Q: What is the starting design, and how does it sit?

A: It is a nanobody against an HMA domain-containing protein from a Bacteroidota bacterium.

Target: MKNKIIIIALLFSGFTSAFTNKSFASVIGGKEKAVIQTSAMCGECQEKIEGAVKILDGIKSVDLNLDNKKLTVVFNPTLISLAQIKTAISAVGYDADEVKANGEAYNNLPKCCKKDGHE

Starting nanobody: EVQLQASGGGFVQPGGSLRLSCAASGYLFSYAFYGWFRQAPGKEREFVSAITGVGVPLTYYADSVKGRFTISRDNSKNTVYLQMNSLRAEDTATYYCAPFYFGFRGFSASDVDYWGQGTQVTVSS

Predicted starting complex, target first:
């Protein structure tokens, strides 16, 4: 007696609500936002980081805030991963969260982009 | 010092395929980028494709070759490859490989420290 009444009513309500959730809209849009902590120091750093990331397939927008050194990126996760975006930042000489700058790329940066006192 | 030698060029018909190789003497993957440039007669050298030397492999392509060319690397052979499919007459050029750095204006031939010999690719009907 008790089993039949409860099951039918709850299942129909749950399924309808799940299908109208914004999760389906997010997947269909192919759009994700991430914020990456960088080691950027100046406007030239901003240009280099944004330049290396924005040319990648799947990047929709980039914006580096020099005040807190954070890069905001909007991208299609079916075309590019967050790990690949961090690799692009490292490859041009900057830290990207846990990913450290490529040493050769860092050494090739202009002096305004370095903090070790060596120019 | 890394010395790079490009090979694998040849004559192909439009729609054909070729695979270029770029072999290094010495440890190749200390540079941030390795890649391919090309130069057609009477034109400047232009960027074709790049791959990161370390970390997760990340690839870049000029718009004119996207979807047709694939760059890859094999660290055990110290070699970078360029698979060229659906070749067109405008792909005819001498192809060069080089290590390089990303410049403030993207990938430019002016950011290449040194050039090795290239390999000729000719696409003709």
């Amino acid at each position: 007696m008790k089993n039949k009444i409860i099951i039918i009513a709850l299942l129909f309500s749950g399924f309808t609500s799940a299908f109208t959730n914004k999760s389906f809209a997010s997947v269909i849009g192919g759009k994700e936002k991430a914020v990456i902590q960088t080691s950027a120091m100046c406007g030239e750093c901003q240009e280099k980081i944004e330049g290396a990331v924005k040319i990648l397939d799947g990047i929709k927008s980039v914006d580096l805030n020099l005040d807190n050194k954070k890069l905001t990126v909007v991208f299609n996760p079916t075309l590019i991963s967050l790990a690949q975006i961090k690799t692009a930042i490292s490859a041009v000489g900057y830290d990207a969260d846990e990913v450290k700058a490529n040493g050769e790329a860092y050494n090739n940066l202009p002096k305004c982009c370095k903090k070790d006192g060596h120019e | 010092e890394v010395q790079l030698q490009a090979s694998g060029g040849g004559f192909v018909q439009p729609g054909g395929s070729l695979r270029l190789s770029c072999a290094a003497s010495g440890y190749l993957f200390s540079y941030a980028f390795y890649g391919w440039f090309r130069q057609a007669p009477g034109k400047e050298r232009e960027f074709v494709s790049a791959i990161t030397g370390v970390g997760v492999p990340l690839t870049y392509y000029a718009d004119s070759v996207k979807g047709r060319f694939t760059i890859s690397r094999d660290n055990s052979k110290n070699t970078v490859y360029l698979q060229m499919n659906s070749l067109r007459a405008e792909d005819t050029a001498t192809y060069y490989c080089a290590p390089f750095y990303f410049g403030f204006r993207g990938f430019s031939a002016s950011d290449v420290d040194y050039w090795g010999q290239g390999t000729q690719v000719t696409v003709s009907s």

The structures and binding effects here are all model predictions, untested by any assay. Numbering is sequential along each chain, with no antibody scheme.

The binder lies mostly across helices. In CDR3, Phe102 rests against the target's Ala52, Ile55 and Val92, Tyr101 hydrogen-bonds to target Glu104, and Phe104 meets target Glu44, Lys48 and Pro110. CDR1's Ala32 and Phe33 cover target Ala91, while CDR2's Leu58 reaches target Leu56, Gln84, Thr87 and Ala88. Framework Tyr60 hydrogen-bonds to the backbone of target Ala52.

Q: Taking this as the parent sequence, what is the predicted impact of T52S+Y101R+F104Q?

A: Predicted binding strengthens, and this candidate becomes the parent sequence. Arg101 replaces tyrosine's hydrogen bond with a salt bridge to target Glu104. Gln104 trades aromatic packing for hydrogen bonds to target Glu47 and the Glu44 backbone, while Ser52 only grazes target Thr87. Both CDR3 swaps plausibly suit their acidic neighbours, but neither is tested alone.

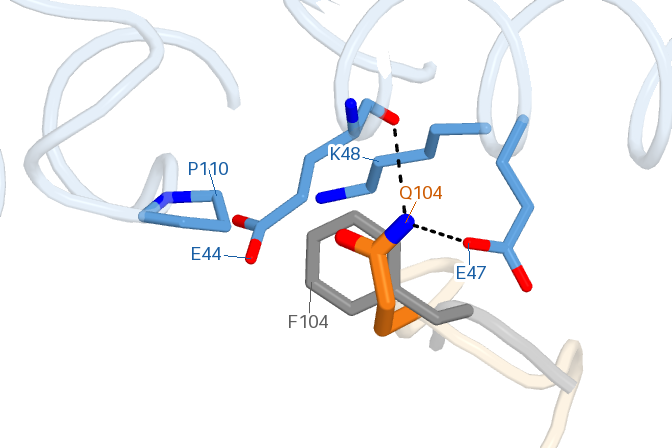
F104Q beside target Glu44, Glu47, Lys48 and Pro110, with the old side chain gray, the new one orange and target residues blue. Only one of the repeated predictions is pictured each time, with dashes for its possible hydrogen bonds; only those that persist from model to model count as bonds in the text.

Q: True or false: V56P+F102M is predicted to weaken binding.

A: True, so the parent sequence stays. Pro56 keeps valine's contacts with target Ala83 and Gln84. Met102 retains the hydrophobic contacts but loses target Gly51 and Lys48, including a backbone hydrogen bond. The binder's Tyr60 and Gln104 also lose hydrogen bonds to the target backbone.

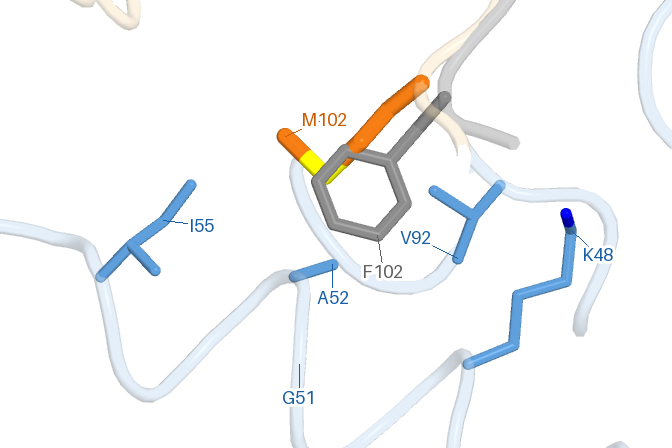
F102M with target Lys48, Ala52, Ile55 and Val92.

Q: Is S52H+V54Y+Q104N a predicted improvement or regression?

A: A regression. In CDR2, His52 gains contact with target Thr87 and Ala88, and Tyr54 hydrogen-bonds to target Ser90 and the Ala91 backbone. However, the binder shifts, and the shorter Asn104 loses both of glutamine's hydrogen bonds. The added bulk may disturb the wider fit.

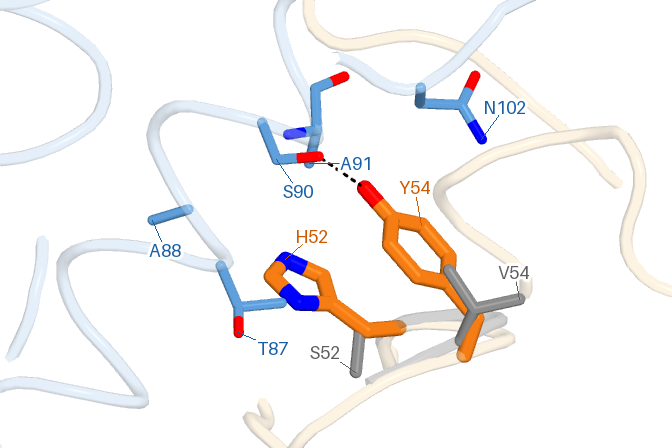
V54Y and S52H near target Thr87, Ser90 and Ala91, with the old binder laid onto the new pose.

Q: What does R101Y+F102L+Q104F do to modelled binding?

A: Binding is expected to decrease. Tyr101 offers target Glu104 a hydrogen bond in place of the salt bridge. Leu102 keeps only target Ala52 and Val92, and Phe104 exchanges hydrogen bonds for packing against target Glu44 and Lys48. Any of these could contribute.

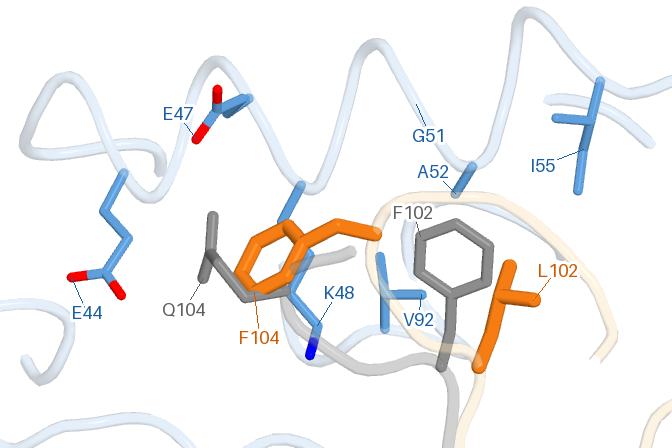
F102L and Q104F with target Glu44, Lys48, Ala52 and Val92.

Q: True or false: S52G+R101W makes a weaker binder in the model.

A: True, far weaker. No placement is reliable enough to read contacts from. Tryptophan cannot supply arginine's charge opposite target Glu104, and glycine may loosen CDR2, but these are inferences.

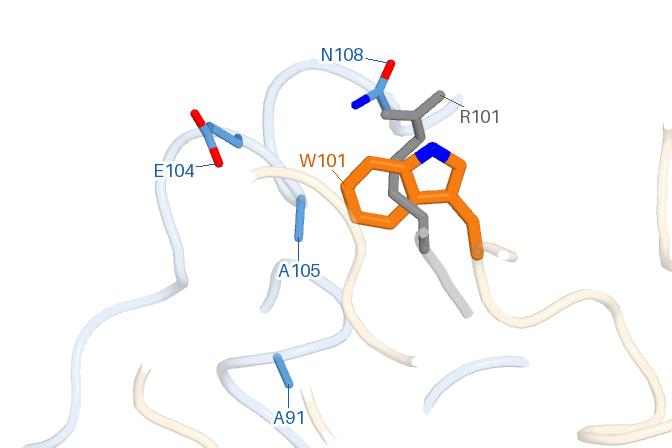
R101W with target Glu104, Ala105 and Asn108.

Q: Does S52T+P57E+F102L+Q104Y improve on the parent sequence or fall behind?

A: It falls behind in predicted binding. Thr52 sits closer against target Thr87, and Glu57 preserves proline's backbone hydrogen bond to target Gln84. Leu102, though, loses the backbone bond to target Lys48, and Tyr104 touches that lysine without replacing glutamine's hydrogen bonds.

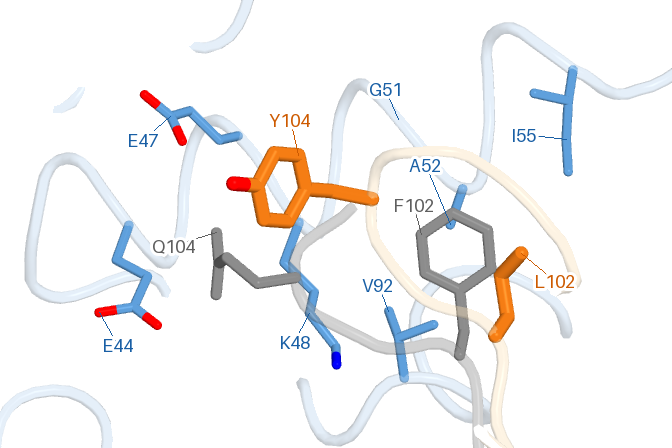
F102L and Q104Y with target Glu44, Glu47, Lys48 and Ile55.

Q: Identify the predicted impact of Y31S+V56F.

A: Predicted strength decreases. In CDR1, Ser31 hydrogen-bonds to target Glu104, which tyrosine leaned against, but the binder's Arg101 loses its salt bridge there. Phe56 loses target Ala83, and neighbouring Pro57 loses its bond to target Gln84. The new hydrogen bond apparently does not compensate.

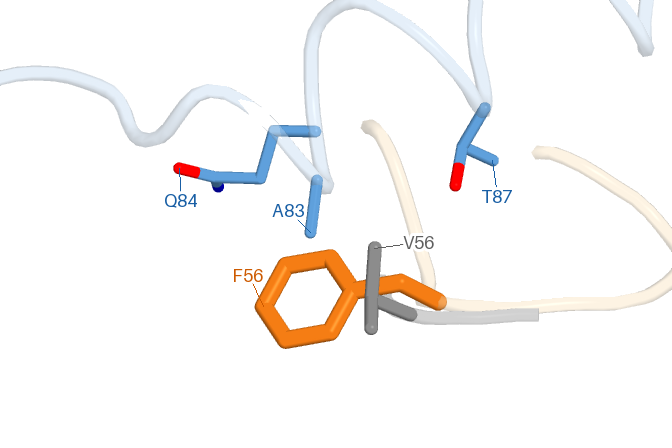
V56F with target Ala83, Gln84 and Thr87.

Q: True or false: Y31T+V54F+F102L+G103N lowers computed affinity.

A: True. Phe54 spreads over target Thr87, Ser90, Ala91 and Asn102, far more than valine reached. Yet Thr31 only brushes target Glu104, and the Arg101 salt bridge disappears again. Leu102 loses target Lys48, Gly51 and Ile55, and Asn103 adds little.

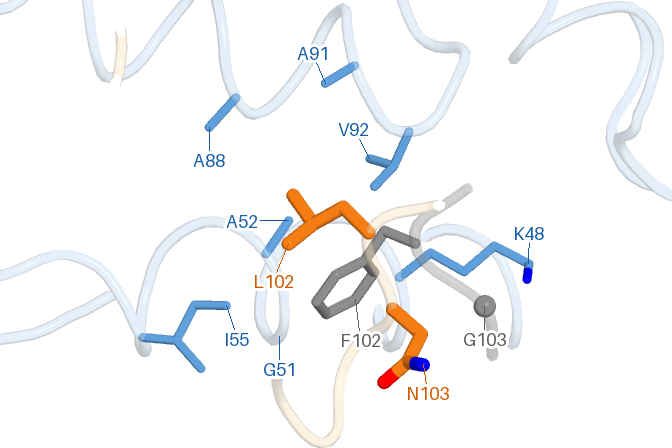
F102L and G103N with target Lys48, Ala52, Ile55 and Val92.

Q: Is S30D+S52P+R101N an improvement or a regression in predicted binding?

A: A large regression, with the binder's position left uncertain. Asp30 puts negative charge at a position that lay near target Glu104, just as Asn101 removes the positive partner. That is a plausible cause, though Pro52 could also distort CDR2.

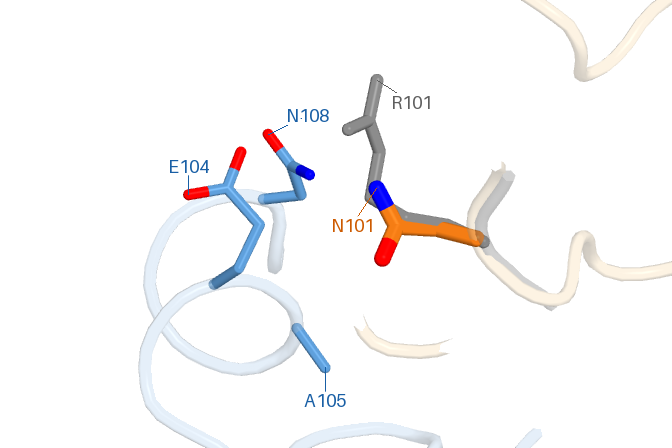
R101N with target Glu104, Ala105 and Asn108.

Q: How does V54L+V56I+G103L affect predicted binding?

A: It is expected to drop sharply, and no dependable complex emerges. All three swaps enlarge side chains at the interface, where Val56 met target Ala83 and Gln84 and Gly103 skirted target Lys48. Crowding is possible, but there are no contacts to confirm it.

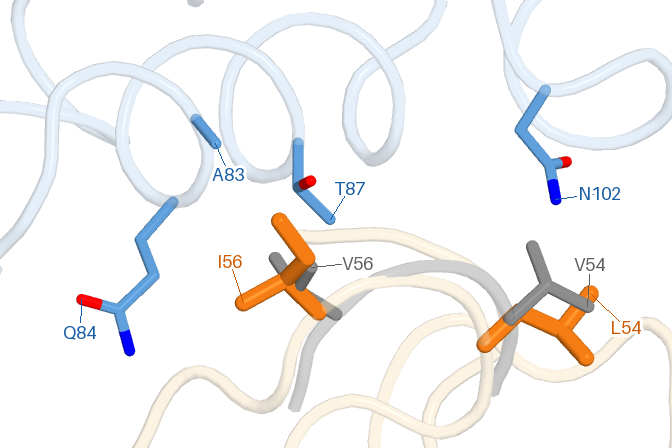
V56I and V54L with target Ala83, Gln84, Thr87 and Asn102.

Q: True or false: V56T+Q104H is expected to bind more weakly.

A: True, by a wide margin, and the docking is unreliable. Threonine makes the binder's contact with target Ala83 more polar, and histidine may not reproduce glutamine's bonds to target Glu44 and Glu47. The size of the drop remains unexplained.

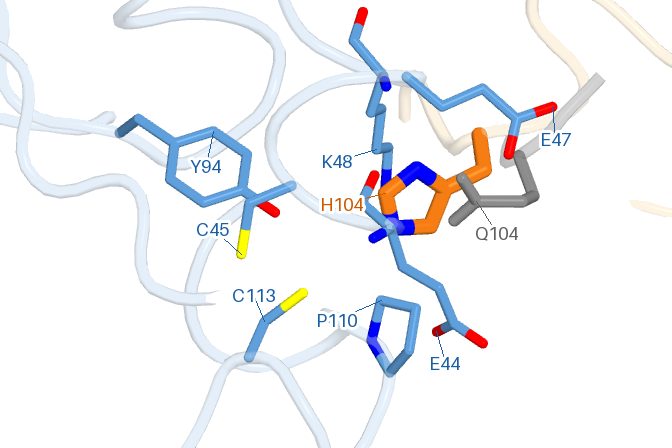
Q104H near target Glu44, Glu47 and Lys48, with the variant laid onto the earlier design's pose.

Q: Is G53P+P57E+F102L+Q104P a step forward or back?

A: A large step back in predicted binding, again without a trustworthy placement. The new prolines restrict the backbones of CDR2 and CDR3, and Pro104 lacks glutamine's hydrogen-bonding side chain. Glu57 and Leu102 allowed a defined complex earlier, so the prolines are the likelier suspects.

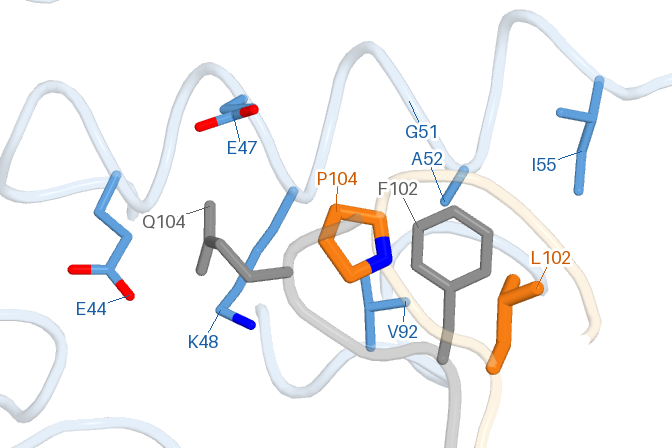
F102L and Q104P with target Glu44, Glu47, Lys48 and Val92.

Q: What is the modelled effect of L28A+S52T+F102M+Q104F?

A: Predicted binding increases, making this the new parent sequence. Met102 now keeps the backbone bond to target Lys48 along with target Ala52, Ile55 and Val92. Phe104 lies against target Glu44, Glu47 and Lys48, Thr52 settles against target Thr87, and Ala28 has no lasting target contact. The gain comes despite lost hydrogen bonds at binder positions 60 and 104. Three of these swaps also appeared in losing candidates, so context seems to matter.

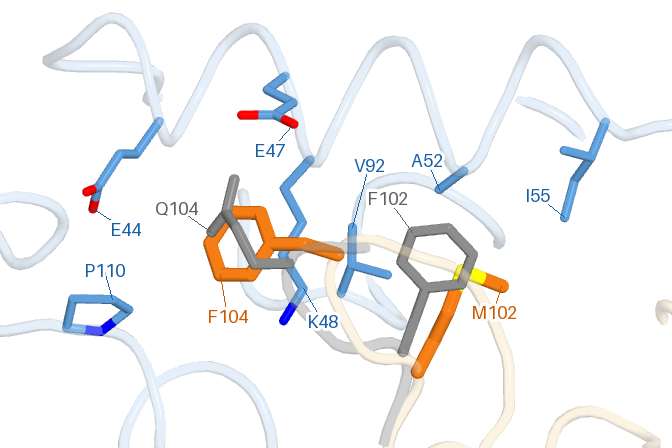
F102M and Q104F with target Glu47, Lys48, Ile55 and Val92.

Q: True or false: Y34M+P57V weakens predicted binding.

A: False, it is predicted to bind more strongly, and both swaps are kept. Binder position 34 stays off the target, and Val57 keeps the backbone bond to target Gln84. Val56 gains target Thr87, while the binder's Thr52, Leu58 and Arg101 lose some packing. These contacts do not clearly explain the gain.

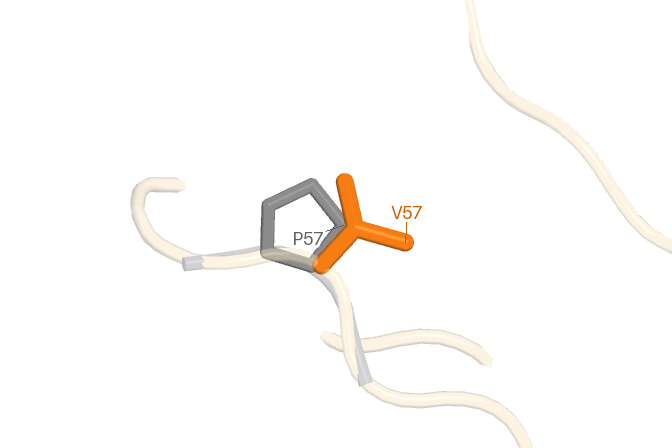
P57V, with no target residue close enough to be drawn.

Q: Is G53T+F100V a predicted improvement or regression?

A: An improvement, and it is carried forward. Neither position holds a target contact before or after. However, the binder's Thr52, Leu58 and Arg101 regain packing with target Thr87, Gln84 and Glu104 respectively, while Phe104 loses target Pro110. The swaps may act indirectly through loop shape.

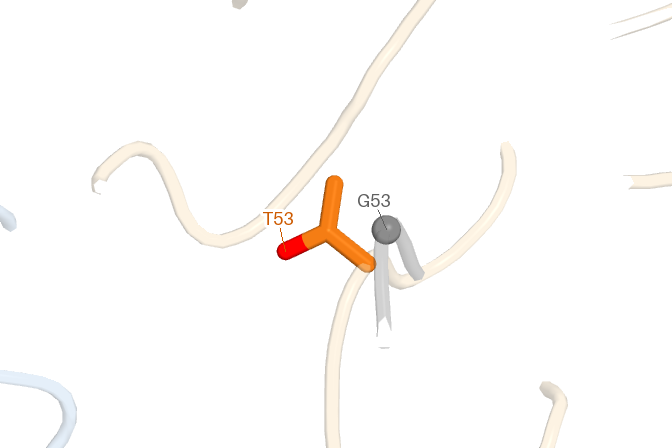
G53T, with no target residue close enough to be drawn.

Q: Which design comes out best overall?

A: That last candidate, predicted to bind far better than the start, with a confidently modelled interface. It carries L28A+Y34M+G53T+P57V+F100V+Y101R+F102M, while positions 52 and 104 are back to their starting residues.

Final nanobody: EVQLQASGGGFVQPGGSLRLSCAASGYAFSYAFMGWFRQAPGKEREFVSAITTVGVVLTYYADSVKGRFTISRDNSKNTVYLQMNSLRAEDTATYYCAPVRMGFRGFSASDVDYWGQGTQVTVSS

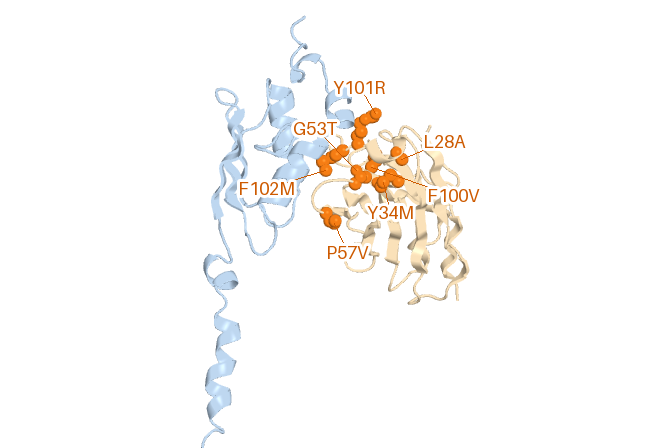
The whole final complex, with the target pale blue, the binder pale orange and side chains that differ from the start as orange spheres.

Q: What does this target want from a binder?

A: The predictions favor a positive charge at binder position 101, opposite target Glu104. Every improved design has arginine there, with Tyr31 alongside. Position 102 suits a sizeable hydrophobic side chain, phenylalanine or methionine, covering target Ala52, Ile55 and Val92 while its backbone bonds to target Lys48. Position 104 accepts either hydrogen-bonding glutamine or phenylalanine lying against that lysine.

In CDR2, they favor serine or threonine at 52, valine at 54 and 56, and a backbone bond from 57 to target Gln84. The binder's Leu58, Tyr60, Ala32 and Phe33 supply further packing throughout, though no swap tests them.

Changes to avoid, on these predictions, include removing Arg101 or Tyr31, leucine at 102, larger residues at 54 or 103, replacing Val56, and new prolines in the binding loops. Each appears only in losing candidates, but always with other swaps, so none is convicted alone. Extra contacts at one spot do not ensure better predicted binding, and residues that never touch the target can still affect it.